Designing a minibinder against a DUF1573 domain

A tyrosine sits on a loop of the target, a DUF1573 domain-containing protein from Eubacteriales, beside strands that mix charged and nonpolar side chains. Facing this site is a helical minibinder of 68 residues. All structures and outcomes here come from computer predictions of the interface, with nothing measured.

Target sequence: MDLCKKTIGKIGLVLEKTDSYSSDDTETTVFCLYITNYSEKRITGKIILRTVPPVAILPGDDIMMSVKPEGTISMEFKAVKPVDSETPGLLVIIQPDEGNEITARFEKE

Starting binder: SKERLVRRIMRKVLILVRDGEKVKALVEKAVNGDKKALKELEEAVKDLSPKNRKKTLKIVKEELKKAQ

Structure prediction before any mutation:
Amino acid sequence: MDLCKKTIGKIGLVLEKTDSYSSDDTETTVFCLYITNYSEKRITGKIILRTVPPVAILPGDDIMMSVKPEGTISMEFKAVKPVDSETPGLLVIIQPDEGNEITARFEKE
Amino acid sequence: SKERLVRRIMRKVLILVRDGEKVKALVEKAVNGDKKALKELEEAVKDLSPKNRKKTLKIVKEELKKAQ
Repeated sequence: MDLCKKTIGKIGLVLEKTDSYSSDDTETTVFCLYITNYSEKRITGKIILRTVPPVAILPGDDIMMSVKPEGTISMEFKAVKPVDSETPGLLVIIQPDEGNEITARFEKE
Repeated sequence: SKERLVRRIMRKVLILVRDGEKVKALVEKAVNGDKKALKELEEAVKDLSPKNRKKTLKIVKEELKKAQ
């Protein structure tokens, strides 16, 4: 199990791969994304999940967020790919209601 | 093993710390017996809130103590 950390400005992102399993012709990877707000103000906005190459993301790839000052939230999601295709990279895009959009790229590992 | 201990510590603190790579390096030093590593870690986490700084240091110290 590997944990990847990226900190951009006042936002910390930790991505954890928690499970992986296969059926017939698909492979599913389960992730937990942790978002930490290092500022003194609540951060609200959207989290957008994308993969390269694109694969299905469950239960959704567009999630609303609200994170207290110095707080952390987490969310679980699944990426579903064909068994014979390469492991996709993950992009986590944060669109705060106030402030600039942030993009973090997590490579396969 | 020392690698497993580092991984266990980092699972608990990585969410809290701003600079994961720096903290990981210092945790590795501490696990390998570097007596200065905890003091260096206190400096490395000064950019955290008092609450998260205290929590981070507590976790590291407790895990190192358990491994003794």

That tyrosine is the target's Y38. Every substitution is made in the binder, and each candidate is built on and compared with the current lead, initially the starting design. Substitutions carry forward only when a candidate takes the lead.

1. What do V to L at position 17, G to W at 20 and N to R at 52 do to affinity? Prediction: They lower it sharply, leaving no reliable pose. In the lead, the backbone of loop residue V17 hydrogen bonds to target K5 and Y38, while G20 and N52 only graze target K5 and E70. All three replacements are larger, so crowding is a possible cause.

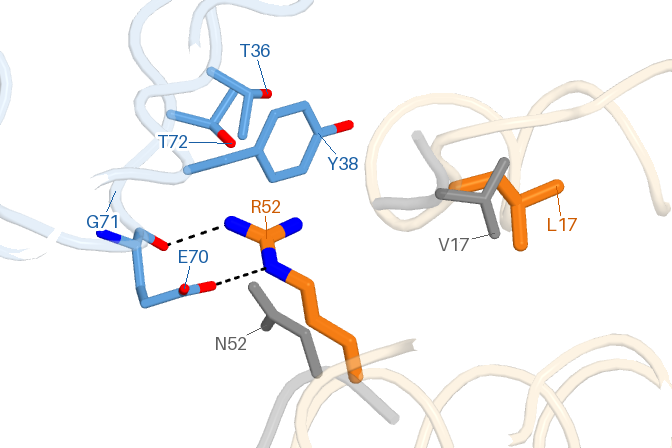
V17L and N52R near target T36, Y38, E70 and T72, with old side chains gray, new ones orange and target residues blue. Dashes in these pictures mark polar contacts in a single prediction; the text goes by what most predictions agree on, which may be fewer bonds.

2. How do I to M at position 15, V to G at 17 and R to K at 18 alter recognition of the target? Prediction: It worsens greatly, and the binder cannot be placed with confidence. In the lead, all three positions make backbone hydrogen bonds, and I15 also rests against target V14, Y34 and T72. Flexible glycine might loosen this stretch, though its effect is not isolated.

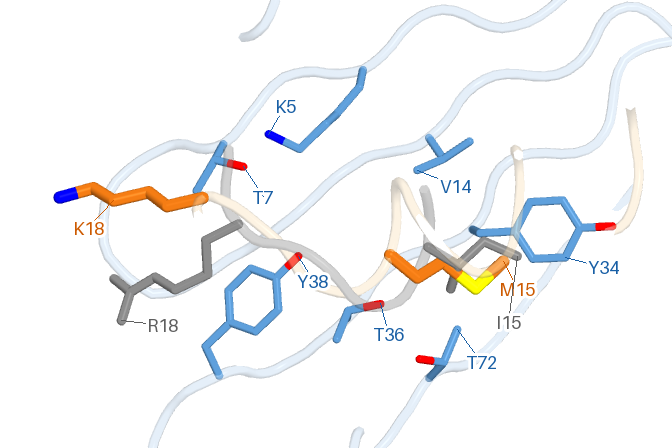
I15M and R18K with target K5, T7, V14, Y34 and Y38.

3. Is a colleague right to expect poorer binding from R to S at position 18, G to P at 20 and L to K at 48? Prediction: Yes, much poorer, with no dependable model of the complex. R18 and L48, both on binder loops, lie against target Y38 in the lead. Serine is short and lysine brings a charge, so the ring may lose favorable cover.

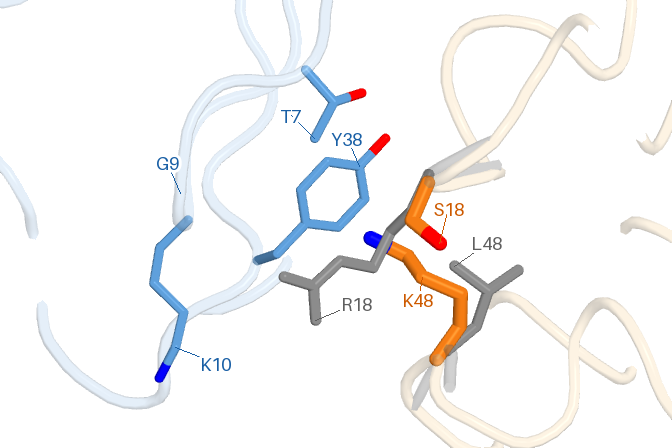
R18S and L48K, laid onto the earlier design's pose, with target T7, G9 and Y38.

4. With R to K at position 11, L to F at 16 and L to F at 48, is the complex more or less stable? Prediction: Far less stable, and its arrangement is uncertain. The lead's R11 forms a salt bridge with target E16, while L16 and L48 both meet target Y38. Lysine keeps the charge with less reach, and the phenylalanines may be hard to accommodate.

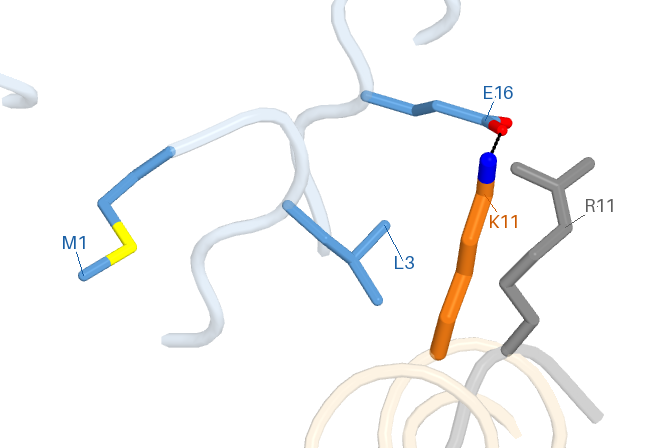
R11K with target M1, L3 and E16.

5. What happens to affinity with I to D at position 15, V to L at 45 and T to V at 56? Prediction: It falls steeply, and no convincing pose emerges. Only I15, at the end of the first helix, has steady target contacts to lose. Aspartate would be costly to bury against target V14 and Y34, although the other substitutions could also disturb the binder's fold.

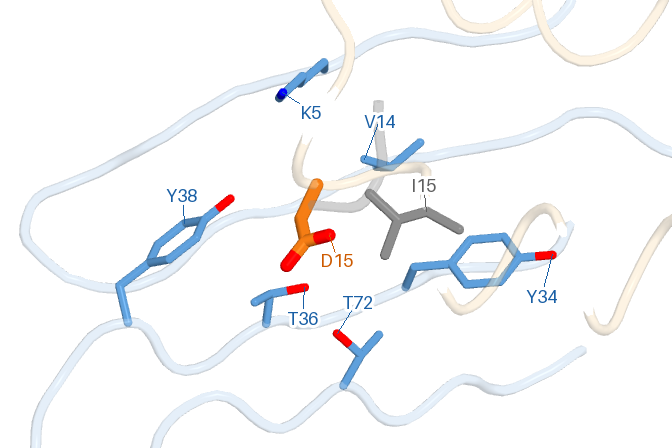
I15D with target K5, V14, Y34, T36, Y38 and T72.

6. How does recognition change with L to M at position 14, I to P at 15 and N to L at 52? Prediction: It improves greatly, and this candidate becomes the current lead. M14 keeps leucine's contacts with target L3, K5 and V14. P15 gives up target V14 and T72 but still rests on Y34 and keeps the backbone hydrogen bonds to K5, T36 and Y38. On the fourth helix, L52 lies against target Y38 and E70, where asparagine only grazed E70. Nearby, binder K51 takes up packing against E70 as S49 drops it, and binder R11 leaves target L3. Proline may stiffen the helix end and leucine may shield the tyrosine, but the credit belongs to the set.

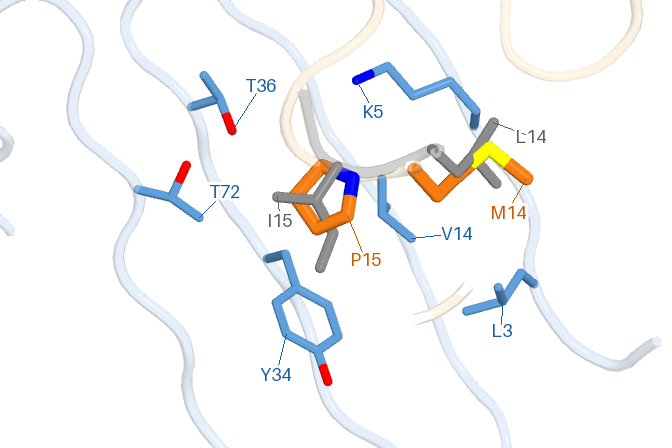
I15P and L14M with target L3, K5, V14, Y34, T36 and T72.

7. Would a colleague be right that K to L at position 24, L to I at 26 and E to K at 43 weaken binding? Prediction: No, binding is stronger, and all three carry forward into the new lead. These positions lie in the second and third helices and make no steady target contact before or after. Contacts do not explain the gain, which might come through the binder's own fold.

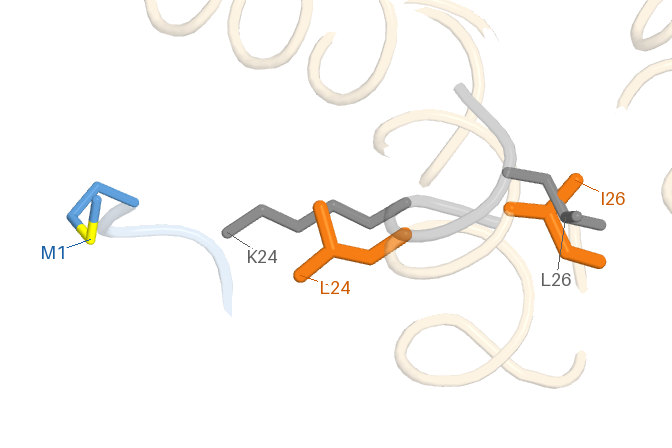
K24L and L26I, with target M1.

8. Do R to K at position 7, V to L at 17 and L to I at 52 make the complex more or less stable? Prediction: Much less stable, with no trustworthy pose. In the lead, R7 touches target M1, V17 bonds to target K5 and Y38, and L52 rests on target Y38 and E70. Each substitution is chemically mild, which suggests that side-chain shape matters at one or more of these positions.

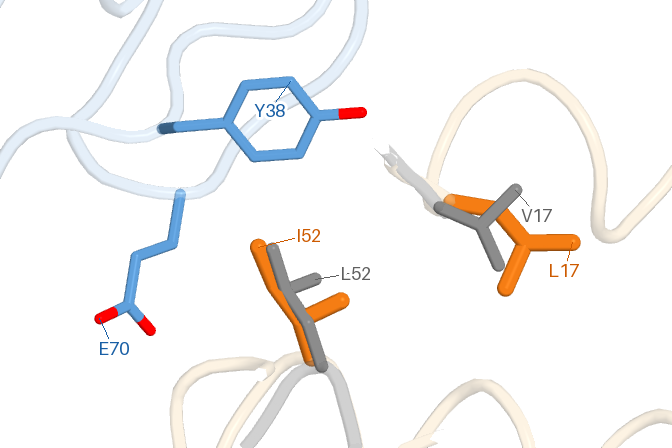
V17L and L52I with target Y38 and E70.

9. What do R to K at position 11, P to T at 15 and L to K at 52 do to affinity? Prediction: They reduce it greatly. K11 keeps the salt bridge to target E16, and K52 adds one to target E70, plus a hydrogen bond to its backbone. T15 reaches target V14 and T72 but loses the backbone bond to K5. Binder L16 and L48 also lose their hold on target Y38, and R18 stops packing against target T7. The added charge pair apparently cannot repay these losses.

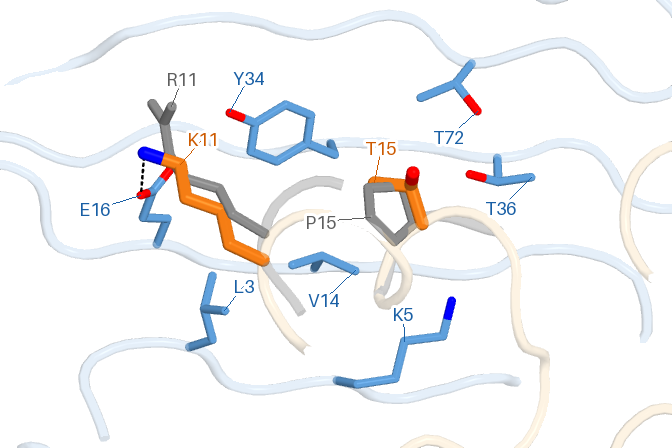
P15T and R11K with target K5, V14, E16, Y34, T36 and T72.

10. How do M to W at position 14, R to K at 18 and D to S at 19 affect recognition? Prediction: It becomes much worse. W14 touches target L3, K5 and V14 but lacks methionine's backbone bond to K5. K18 stays on target Y38 while losing arginine's bonds to T7 and G9, and position 19 remains out of contact. Binder P15 loses its bond to Y38 and L48 its packing there, suggesting that the whole segment sits differently.

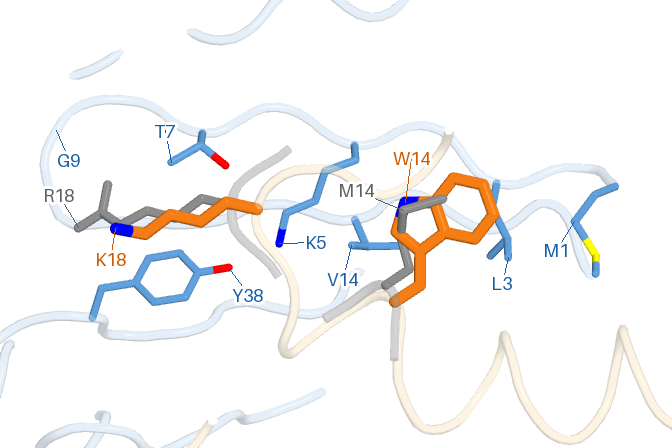
M14W and R18K with target L3, K5, T7, G9, V14 and Y38.

11. A colleague expects poorer binding from R to K at position 11, M to F at 14 and L to I at 52; is that fair? Prediction: Yes, by a wide margin, and the binder's placement is unresolved. The lead's M14 fits against target K5 and V14. Like tryptophan, phenylalanine may be too bulky there, though the contacts at target E16, Y38 and E70 are also at stake.

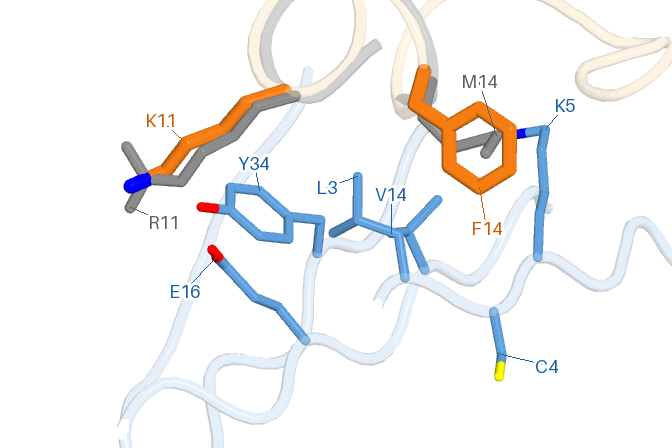
M14F and R11K with target L3, K5, V14, E16 and Y34.

12. How stable is the complex with V to E at position 17, R to Y at 18 and L to Y at 52? Prediction: Far less stable than the lead's, with no credible pose. All three original residues contact target Y38. A new negative charge and two large rings could disrupt the fit around it.

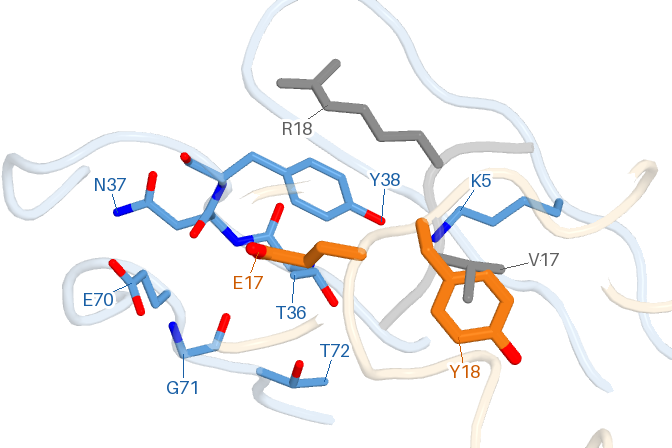
R18Y and V17E, laid onto the earlier design's pose, with target K5, T36, Y38 and E70.

13. Where does affinity go with R to L at position 7, V to I at 17 and L to I at 52? Prediction: Sharply down, and the complex cannot be modelled reliably. R7 touches target M1 in the lead, while V17 and L52 meet target Y38. Isoleucine branches closer to the backbone than leucine and suits helices less well, a possible problem at 52.

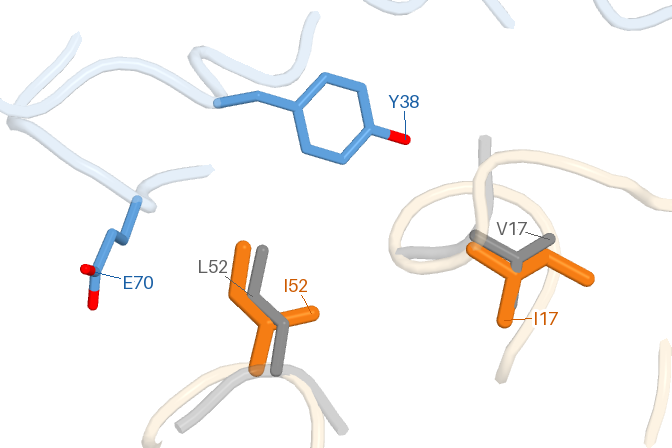
V17I and L52I with target Y38 and E70.

14. How do R to H at position 11, R to P at 18 and L to I at 52 alter recognition? Prediction: It deteriorates badly, leaving the pose in doubt. Histidine is short and mostly neutral, a poor stand-in for the salt bridge to target E16. Proline has no backbone NH and could upset the bonding of position 18 to target T7. Isoleucine at 52 remains another suspect.

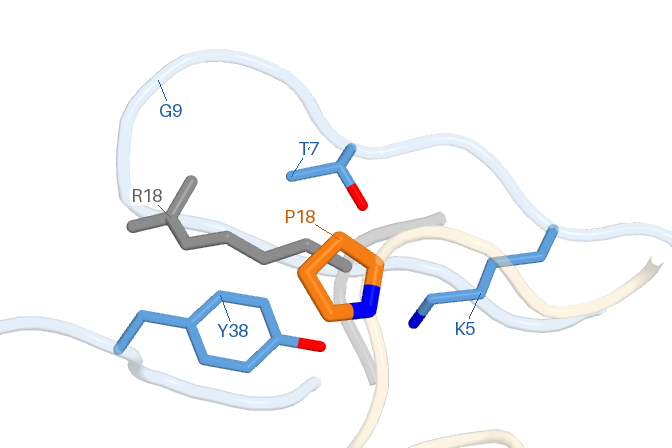
R18P with target K5, T7, G9 and Y38.

15. Is a colleague correct that P to K at position 15, L to D at 52 and L to I at 64 impair binding? Prediction: Yes, severely, and no clear pose is found. Lysine puts a positive charge near target K5, where proline rested on Y34. Aspartate puts a negative one near target E70, where leucine also covered Y38. Either could be repelled, whereas L64 has no steady target contact.

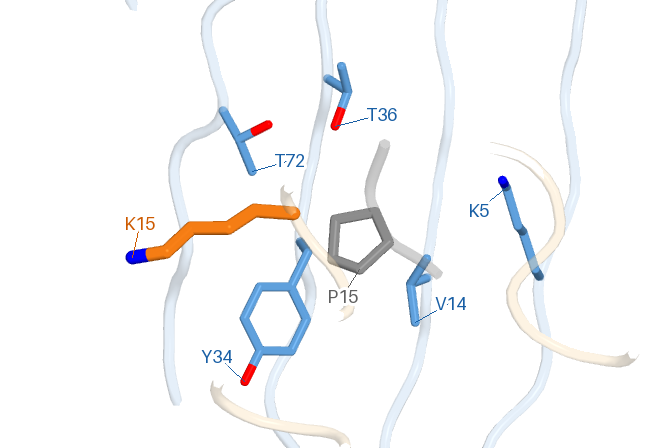
P15K with target K5, V14, Y34, T36 and T72.

16. With R to Q at position 7, V to F at 17 and L to Q at 48, does the complex gain or lose stability? Prediction: It loses a great deal. Q7 still touches target M1, and F17 keeps the backbone bonds to target K5 and Y38. Polar Q48, however, leaves Y38, while binder P15 loses its bond to K5 and L16 its bond to Y38. Lost cover on the ring, a shifted loop or both may be responsible.

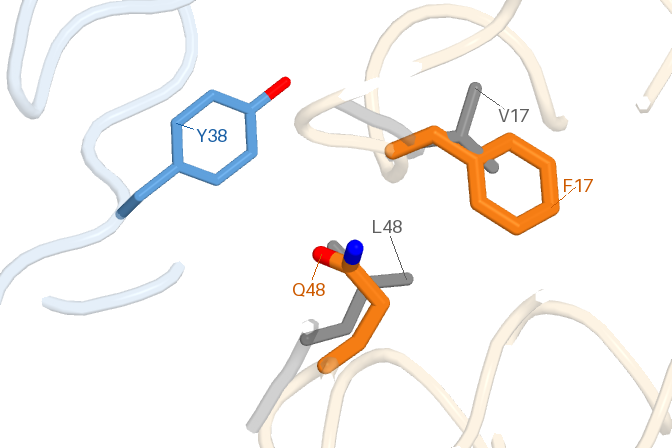
V17F and L48Q with target Y38.

17. What do R to N at position 11, V to E at 17 and R to S at 18 do to affinity? Prediction: They cut it heavily, and the binder finds no well-defined position. Asparagine cannot form the lead's salt bridge with target E16, and serine offers little surface to target T7 and Y38. Glutamate also adds charge to the loop that bonds to target K5 and Y38.

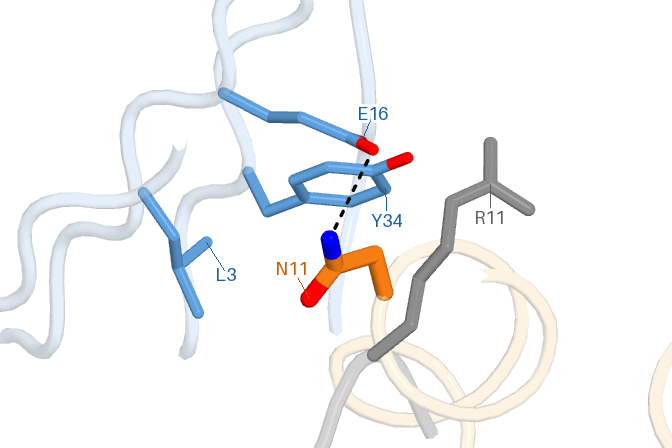
R11N with target L3, E16 and Y34.

18. How does recognition respond to P to I at position 15, E to K at 21 and L to R at 52? Prediction: It is far worse, with no reliable pose. Isoleucine returns to the spot on target Y34 that it held in the starting design, so it can fit in some settings. Arginine could pair with target E70, but may replace leucine poorly against Y38. E21 has no steady target contact, and the cause remains open.

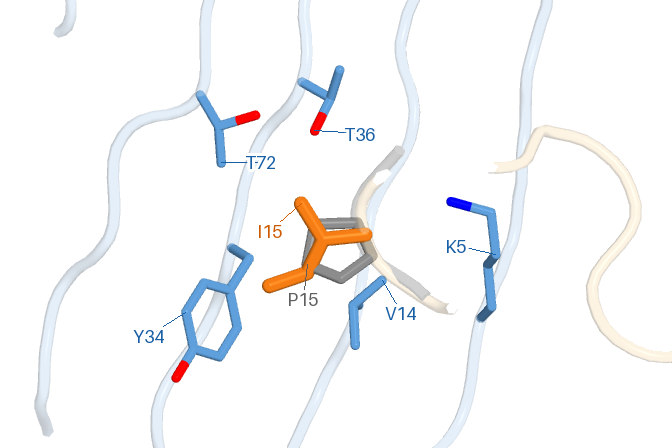
P15I with target K5, V14, Y34, T36 and T72.

19. Is a colleague right to expect weaker binding from M to I at position 10, R to E at 18 and S to R at 49? Prediction: No, binding is comparable, and the current lead stays. I10 touches target M1, where methionine grazed L3. E18 keeps the backbone bond to target T7 and the packing on Y38 but loses the bond to G9. R49 trades serine's hydrogen bond to target E70 for a salt bridge and also reaches target Y38, S39 and E40. Binder K51 gains a backbone bond to E70, while P15 loses its bond to target K5. Gains and losses may roughly cancel.

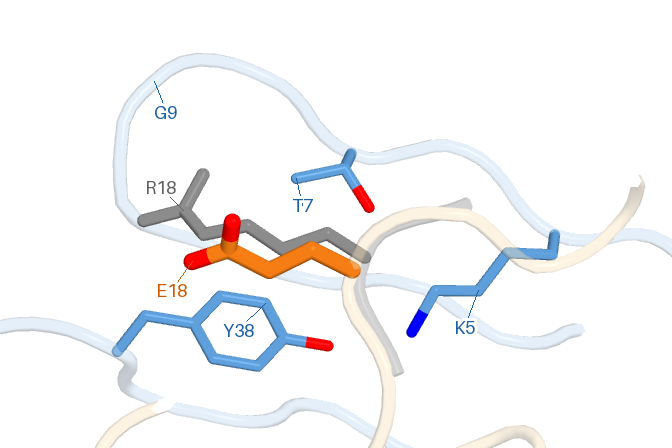
R18E with target K5, T7, G9 and Y38.

The best design is candidate 7, predicted to bind far better than the start and with a confidently modelled interface. It carries M14, P15 and L52 from candidate 6, together with L24, I26 and K43.

Final binder: SKERLVRRIMRKVMPLVRDGEKVLAIVEKAVNGDKKALKELEKAVKDLSPKLRKKTLKIVKEELKKAQ

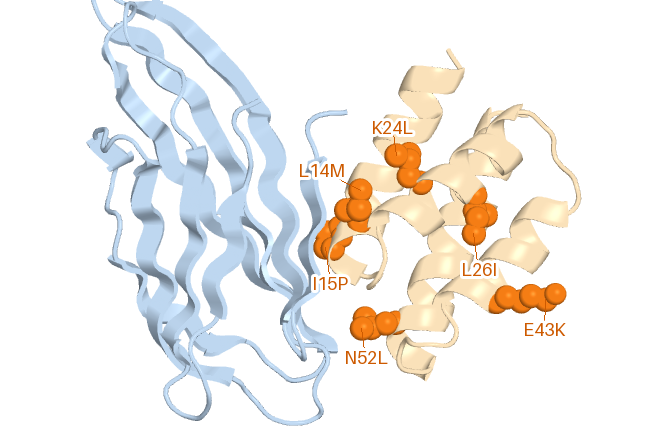
The whole final complex, with the target pale blue, the binder pale orange and side chains that differ from the start as orange spheres.

So what does this target want? The predictions favor a binder whose positions 14 to 18 present their backbone for hydrogen bonding to target K5, T7, T36 and Y38. The preferred side chains are a flexible, nonpolar methionine at 14 against target K5 and V14, a compact proline at 15 on target Y34, leucine at 16 and a small valine at 17. Leucines at 48 and 52 cover target Y38, and arginine at 11 pairs with target E16. Arginine at 18 reaches target T7, G9 and Y38, though glutamate is tolerated there alongside I10 and R49. Binder S49 and K51 meet target E70.

The predictions argue against aromatic rings at 14, charges at 15, replacements for V17 or R11, and swaps of the leucines at 48 and 52, even for isoleucine at 52. Since substitutions always come in groups, these are patterns and do not prove any single residue's effect. In these models, extra salt bridges to target E70 bring no net gain, and the favored design keeps both its backbone bonds and the nonpolar cover on target Y38.